# Mutating a minibinder against a PTS EIIB type-4 domain

Our target is a PTS EIIB type-4 domain-containing protein from Bacillota.

Target sequence: MIMTLRIDERLIHGQVIATWLKSLSISHIIVANDAAAKDEVLQKTLKMVLPPEQKCLMKGVEDAIRILRDPRCDDMRILLVTANPADAYSLVKSVKGIPEVNLANYGSITKAKVQGKVTVSGMVYLDSEDIEATNALIGTGIPVFTQKTPSDPKKKLTHIS

Starting minibinder: QEELLEELDDLFFLFARAVVIYLEKNGFYDDDDDDDDLGFDDDPYKNPPFELFRRFRRSFFEFVDDDYSDDEIEEFKKEFIKFFEEFLKALRRQ

The two are predicted to dock like this:
Amino acid sequence: MIMTLRIDERLIHGQVIATWLKSLSISHIIVANDAAAKDEVLQKTLKMVLPPEQKCLMKGVEDAIRILRDPRCDDMRILLVTANPADAYSLVKSVKGIPEVNLANYGSITKAKVQGKVTVSGMVYLDSEDIEATNALIGTGIPVFTQKTPSDPKKKLTHIS
Amino acid sequence: QEELLEELDDLFFLFARAVVIYLEKNGFYDDDDDDDDLGFDDDPYKNPPFELFRRFRRSFFEFVDDDYSDDEIEEFKKEFIKFFEEFLKALRRQ
């Protein structure tokens, strides 16, 4: 069972993801990212910054979709992670049972410059291409929100002009 | 305080990356395939030279789950850097 889809450009970052793992009683993490799937050092590094014994799988988006369709995932409590809104849209369109999307951390690193981007939160900055992908995601009807920690209020996103 | 915690996360990532690069360069392997059929696993390295790193990261996550003051976080950061320096010295000696 997929508990949530998290958009985080660092994929697995620090203490914040550990609070989510505990809050949602996550048994398994799936990272869906094509670049990470090709970078073995990055994969091992990300696993080392997770809590000890946390199960994790890192695959390209297409491979992650295939794995998520496997019935053995039904008994897991899955945190699904991707790096950007476009890949989140691909996952939502291809995988059934994603209940929500947390646009948690994006836009300050991946495309280098924050200037001229729309600020959604202190952790989320969108250029015009990212706005298009985010609006497509919202347009699927899936709840899209920003929430830094489980104790913070969800800020639900609606169409971004 | 949030900026201090982000610095600590960045340092932790850099330390983990240095450990991984060292392990790969020196031929350490995770031959213990205890992942499931789908390929989930938990720990890329289980051999003793890096058990101290595993103990440290466990303490890191226990520390981070609790409410700590800025002074406590800064003290943990100093201990982390000291441990990282000792780790690098030990690696150079091999």

All the structures and effects we discuss are computed, and none has been measured in an experiment.

## R58M

Basically, R58M pushes predicted binding nowhere. R58 sits on the binder's second helix and rests against the target's P52, and methionine rests in the same place. Proline offers a nonpolar ring with no charge to pair with, so either long side chain can presumably do the job. The starting design remains our point of comparison, which we call the reference.

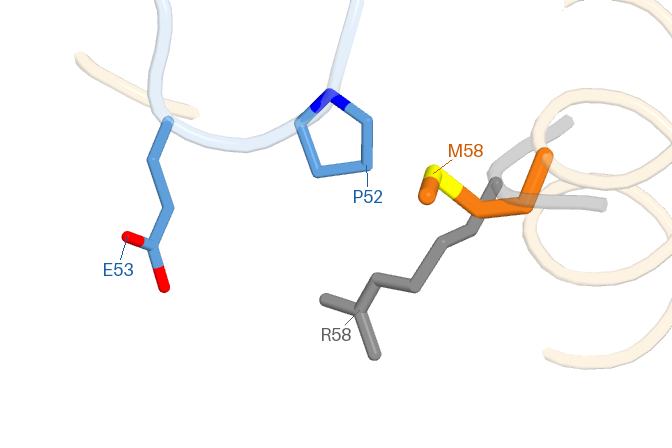
R58M near the target's P52 and E53, with the old side chain in gray, the new one in orange and target residues in blue. Only one of the repeated predictions is pictured each time, with dashes for its possible hydrogen bonds; the text follows the consensus of the predictions, so the two can differ.

## D65Y

Here is the call for D65Y: predicted binding is flat. Farther along the second helix, D65 forms a salt bridge with the target's K22. Tyrosine gives up that charge pair and only grazes the target's T19. We can infer that the bridge is worth little, as is common where water competes for the charges, and that the ring finds little to replace it. We keep D65.

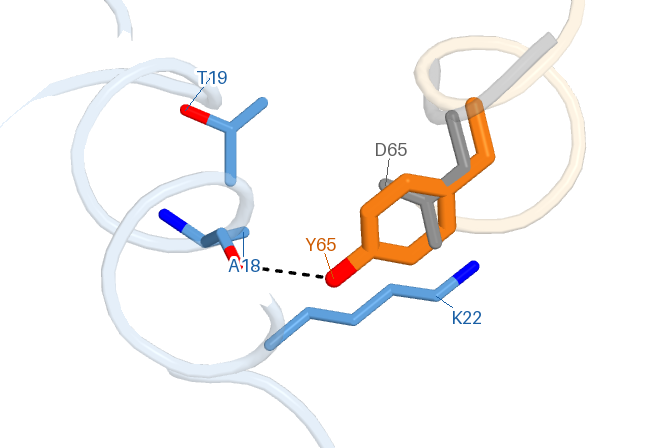
D65Y with the target's A18, T19 and K22.

## F40Q

Introduced into the reference, F40Q produces no net change in predicted binding. F40 belongs to the long, aspartate-rich loop between the binder's first two helices, and it lies across the target's H28, I30, K55, C56, L57 and M76. Glutamine finds no lasting partner, and the binder's nearby L38, D42 and Y45 lose contacts too.

Why does so much lost packing cost nothing? Perhaps the loop is only loosely placed, and its grip on this patch is less important than it looks. The mutation is not kept.

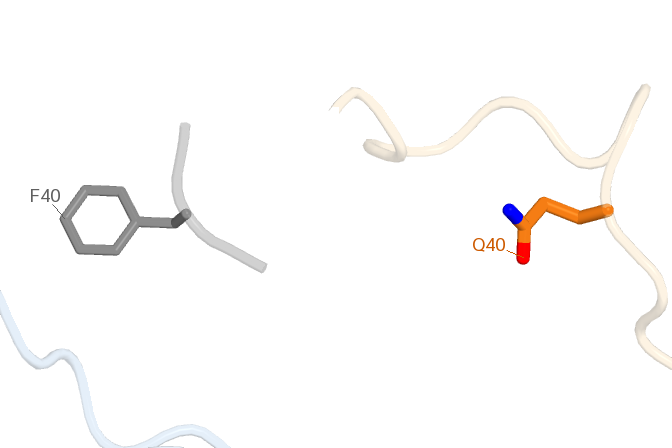
F40Q, with the old binder overlaid on the new pose and no target residue near enough to draw.

## R17Y

The interaction made by the R17Y mutant is predicted to keep the strength of the reference. On the binder's first helix, R17 just brushes the target's V41 and T45. Tyrosine settles against V41, and the binder's I21 now reaches that valine as well. A ring suits a nonpolar partner, but this extra contact apparently adds too little to register, so R17 stays.

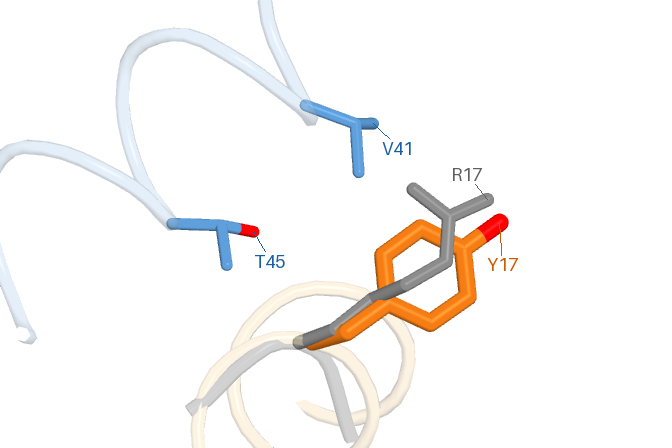
R17Y beside the target's V41 and T45.

## L38W

Basically, L38W leaves predicted binding where it is. Back in the loop, L38 leans on the target's D70 and R72. The larger tryptophan keeps R72 and reaches the target's L57, I67 and C73. Meanwhile, the binder's F40, D42 and Y45 each give up some packing. It looks as though the loop trades one set of contacts for another, and the reference stands.

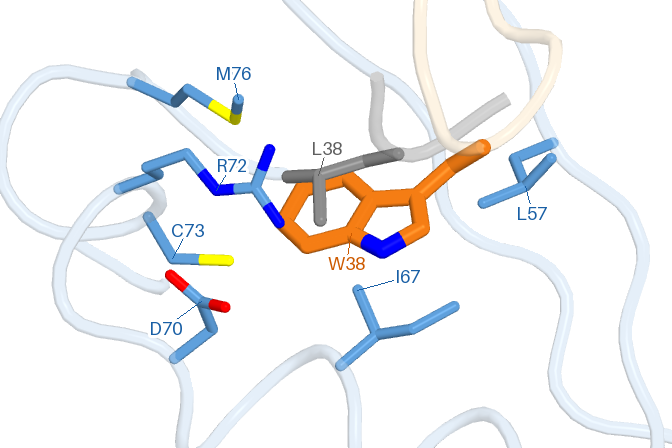
L38W among the target's L57, I67, D70, R72, C73 and M76.

## D41N

Here is the call for D41N: modelled binding is level. The loop's D41 lies against the target's K47, forms a salt bridge with it, and makes a backbone hydrogen bond to the target's C56. Asparagine, similar in shape but neutral, loses these and only skims K47 and K55. Next door, the binder's D42 picks up a salt bridge to K55. A loop this acidic may simply have charges to spare. We keep D41.

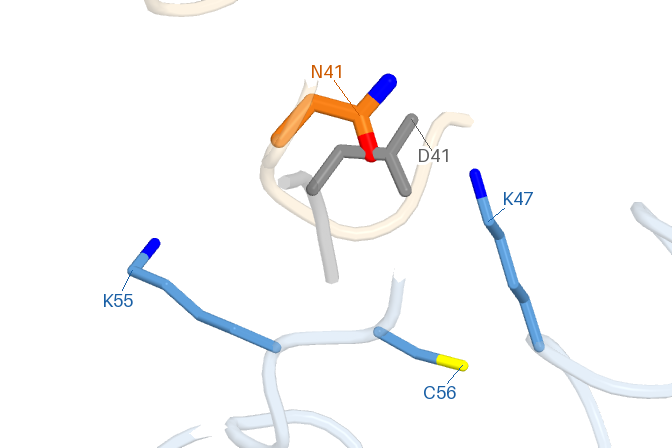
D41N with the target's K47, K55 and C56.

## D42E

Introduced into the reference, D42E brings no net change in computed binding. The loop's D42 sits against the target's E53, acid beside acid. Glutamate is one carbon longer and instead lies along the target's K55, forming a salt bridge. That is a better match of charges, but the binder's R57 also loses its packing against the target's M48. Either the changes offset each other or both are minor, and we leave the mutation behind.

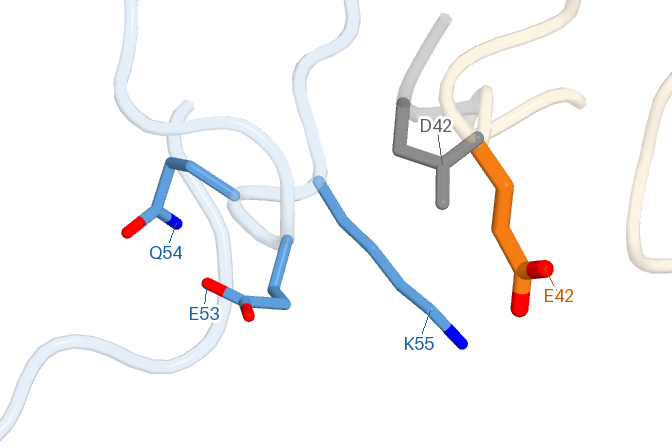
D42E near the target's E53, Q54 and K55.

## E6N

The interaction made by the E6N mutant is predicted to be about as strong as that of the reference. Early in the first helix, E6 makes only glancing contact with the target's M123. Asparagine is similarly marginal, brushing M123 and Q15. With no salt bridge or close packing to lose in this pose, the charge probably has little to do. E6 stays.

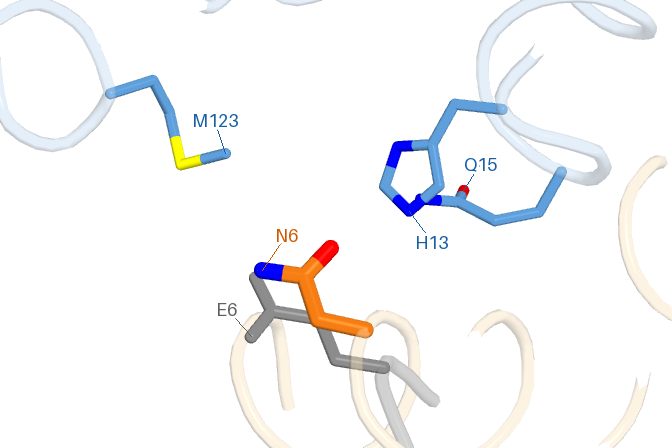
E6N with the target's H13, Q15 and M123.

## E2Q

Basically, E2Q moves predicted binding neither up nor down. At the beginning of the first helix, E2 forms a salt bridge with the target's K148. Glutamine still lies against that lysine, though without the charge attraction. As with D65, this salt bridge appears dispensable. The starting design is still the reference.

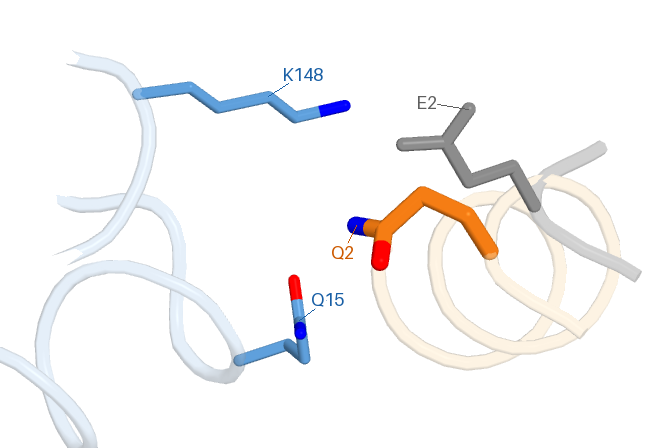
E2Q beside the target's Q15 and K148.

## D9Y

Here is the call for D9Y: predicted binding is up. D9, on the first helix, touches the target's G14 and makes a hydrogen bond to the backbone of Q15. Tyrosine gives up that bond and lies across the target's G14, I17 and A18. Glycine and alanine leave room on the face of a helix, and isoleucine adds a nonpolar wall. A broad ring plausibly covers that surface better than a short, charged side chain can.

The neighbors adjust too. The binder's E6 now rests on G14 and Q15, while E2 leaves its bridge with K148 for the target's T19. On the second helix, F61 loses contact with A18. We carry D9Y forward, and this mutant becomes the reference.

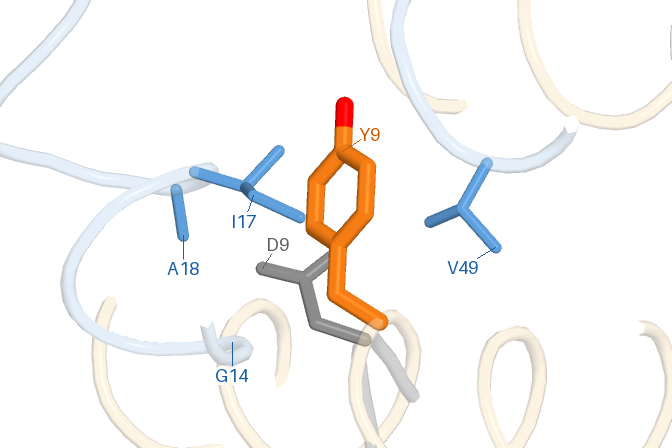
D9Y with the target's G14, I17, A18 and V49, and the old binder overlaid on the new pose.

## F40Y

Introduced into the reference, which now carries Y9, F40Y produces a gain in predicted binding. Before the mutation, F40 still occupies the patch around the target's I30, L57 and M76, with a backbone hydrogen bond to K47. Tyrosine adds only a hydroxyl, yet it leaves that patch for the target's M48. The binder's L38 follows, moving from R72 to M48, and D41 loses a salt bridge with K55.

Recall that glutamine also leaves the patch, in the starting design, but finds no new partner and brings no gain. So the benefit may come from the loop settling around M48, whose flexible, nonpolar side chain suits an aromatic neighbor. The contacts do not tell us why a hydroxyl prompts the move. The reference now carries both D9Y and F40Y.

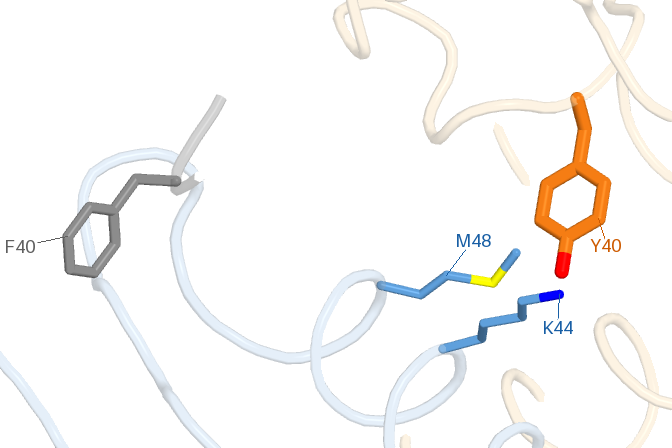
F40Y with the target's K44 and M48, and the old binder overlaid on the new pose.

## L38D

The interaction made by the L38D mutant is predicted to match the reference in strength. In the rearranged loop, L38 lies against the target's K47 and M48. Aspartate holds on to neither. Elsewhere in the binder, F50 gains contact with M48 as A16 loses it. Since both tryptophan and aspartate are tolerated here, each in its own background, position 38 seems to contribute little. We keep leucine.

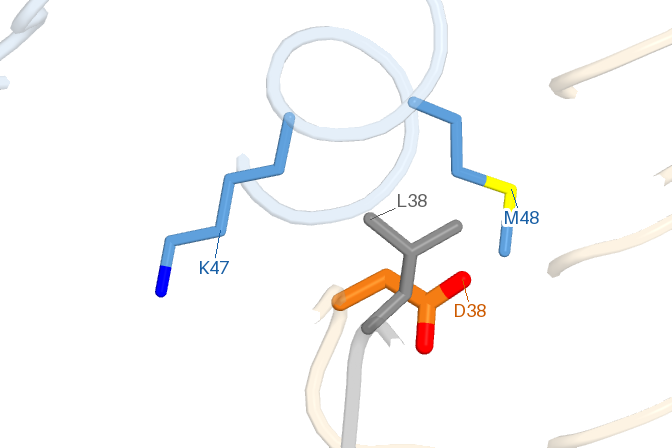
L38D near the target's K47 and M48.

## V20L

Basically, V20L pushes predicted binding sharply downward. V20, on the first helix, nestles among the target's V41, K44, T45 and M48. Leucine touches the very same residues, so its partners alone do not explain the loss.

Farther out, the binder's E24 stops resting against K44 and L5 loses the target's A18, although R57 gains a hydrogen bond to the backbone of the target's L50. A reasonable inference is that valine already fills the space, and the longer leucine nudges the whole helix out of position. V20 stays.

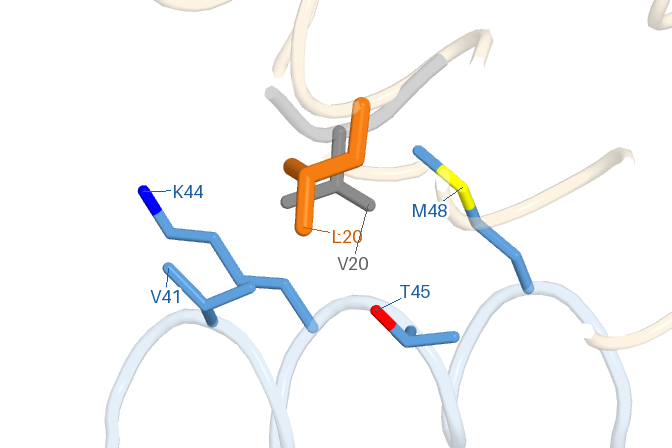
V20L among the target's V41, K44, T45 and M48.

## F50Y

Here is the call for F50Y: predicted binding is unchanged. F50, on the second helix, only just reaches the target's M48, and the same is true of tyrosine. No other contact changes. This is the same substitution we saw at position 40, but here the hydroxyl apparently finds nothing to engage or disturb. We keep F50.

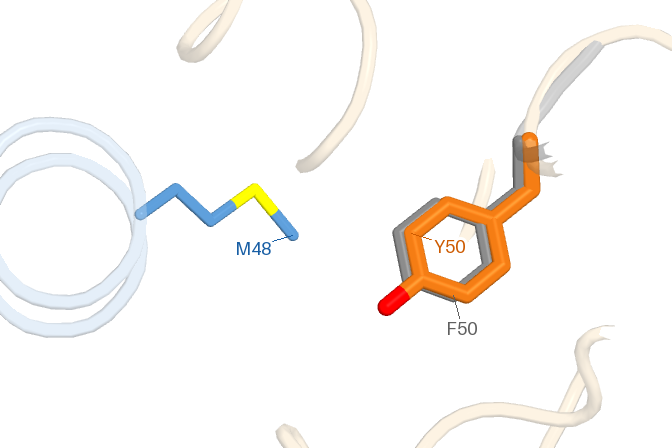
F50Y beside the target's M48.

## F53V

Introduced into the reference, F53V produces a loss in predicted binding. One turn along the second helix, F53 presses against the target's M48, which the shorter valine hardly reaches. The binder's V20 also loses its hold on T45 and M48, and L5 loses A18. New contacts, from the binder's Y29 to K44 and from R57 to the backbone of L50, do not make up for it. The ring probably both covers M48 and helps keep the first helix seated, so F53 stays.

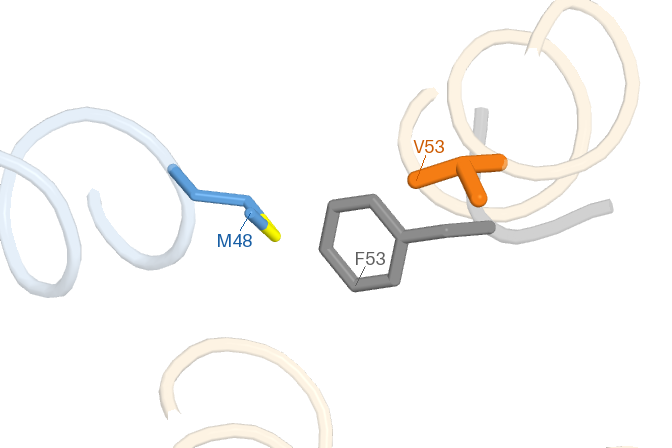
F53V beside the target's M48.

## The resulting design

The best design overall carries D9Y and F40Y. Its predicted binding is far better than that of the starting design, and its interface is modelled with confidence.

Final sequence: QEELLEELYDLFFLFARAVVIYLEKNGFYDDDDDDDDLGYDDDPYKNPPFELFRRFRRSFFEFVDDDYSDDEIEEFKKEFIKFFEEFLKALRRQ

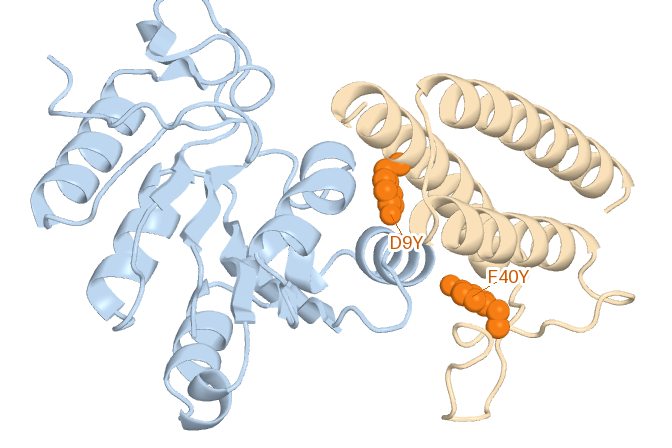
The final complex, with the target in pale blue, the binder in pale orange and the side chains that differ from the start as orange spheres.

## What this target wants from a binder

The predictions favor close nonpolar packing on two target helices. The first presents G14, I17 and A18, a surface that suits an aromatic ring such as tyrosine at binder position 9.

The other runs from the target's V41 to V49, and M48 is its focal point. Here the predictions favor a compact valine at binder position 20, a large ring at 53 and a tyrosine at loop position 40. The binder's A16, V19 and R57 also surround M48, while F12, F13 and F61 cover the target's V49 and its neighbors. Those residues are never mutated here, so only their modelled contacts speak for them.

Charge appears to matter less at the positions tested. Removing a salt bridge at binder position 2, 41 or 65, or adding one at 42, leaves predicted binding about the same. The final design's bridges, from its D10, E24 and D35 to the target's R10, K44 and K47 respectively, remain untested. Binder positions 6, 17, 38, 50 and 58 tolerate the substitutions tried.

What the predictions tell us to avoid is upsetting the fit around M48, whether with a longer side chain at position 20 or a smaller one at 53.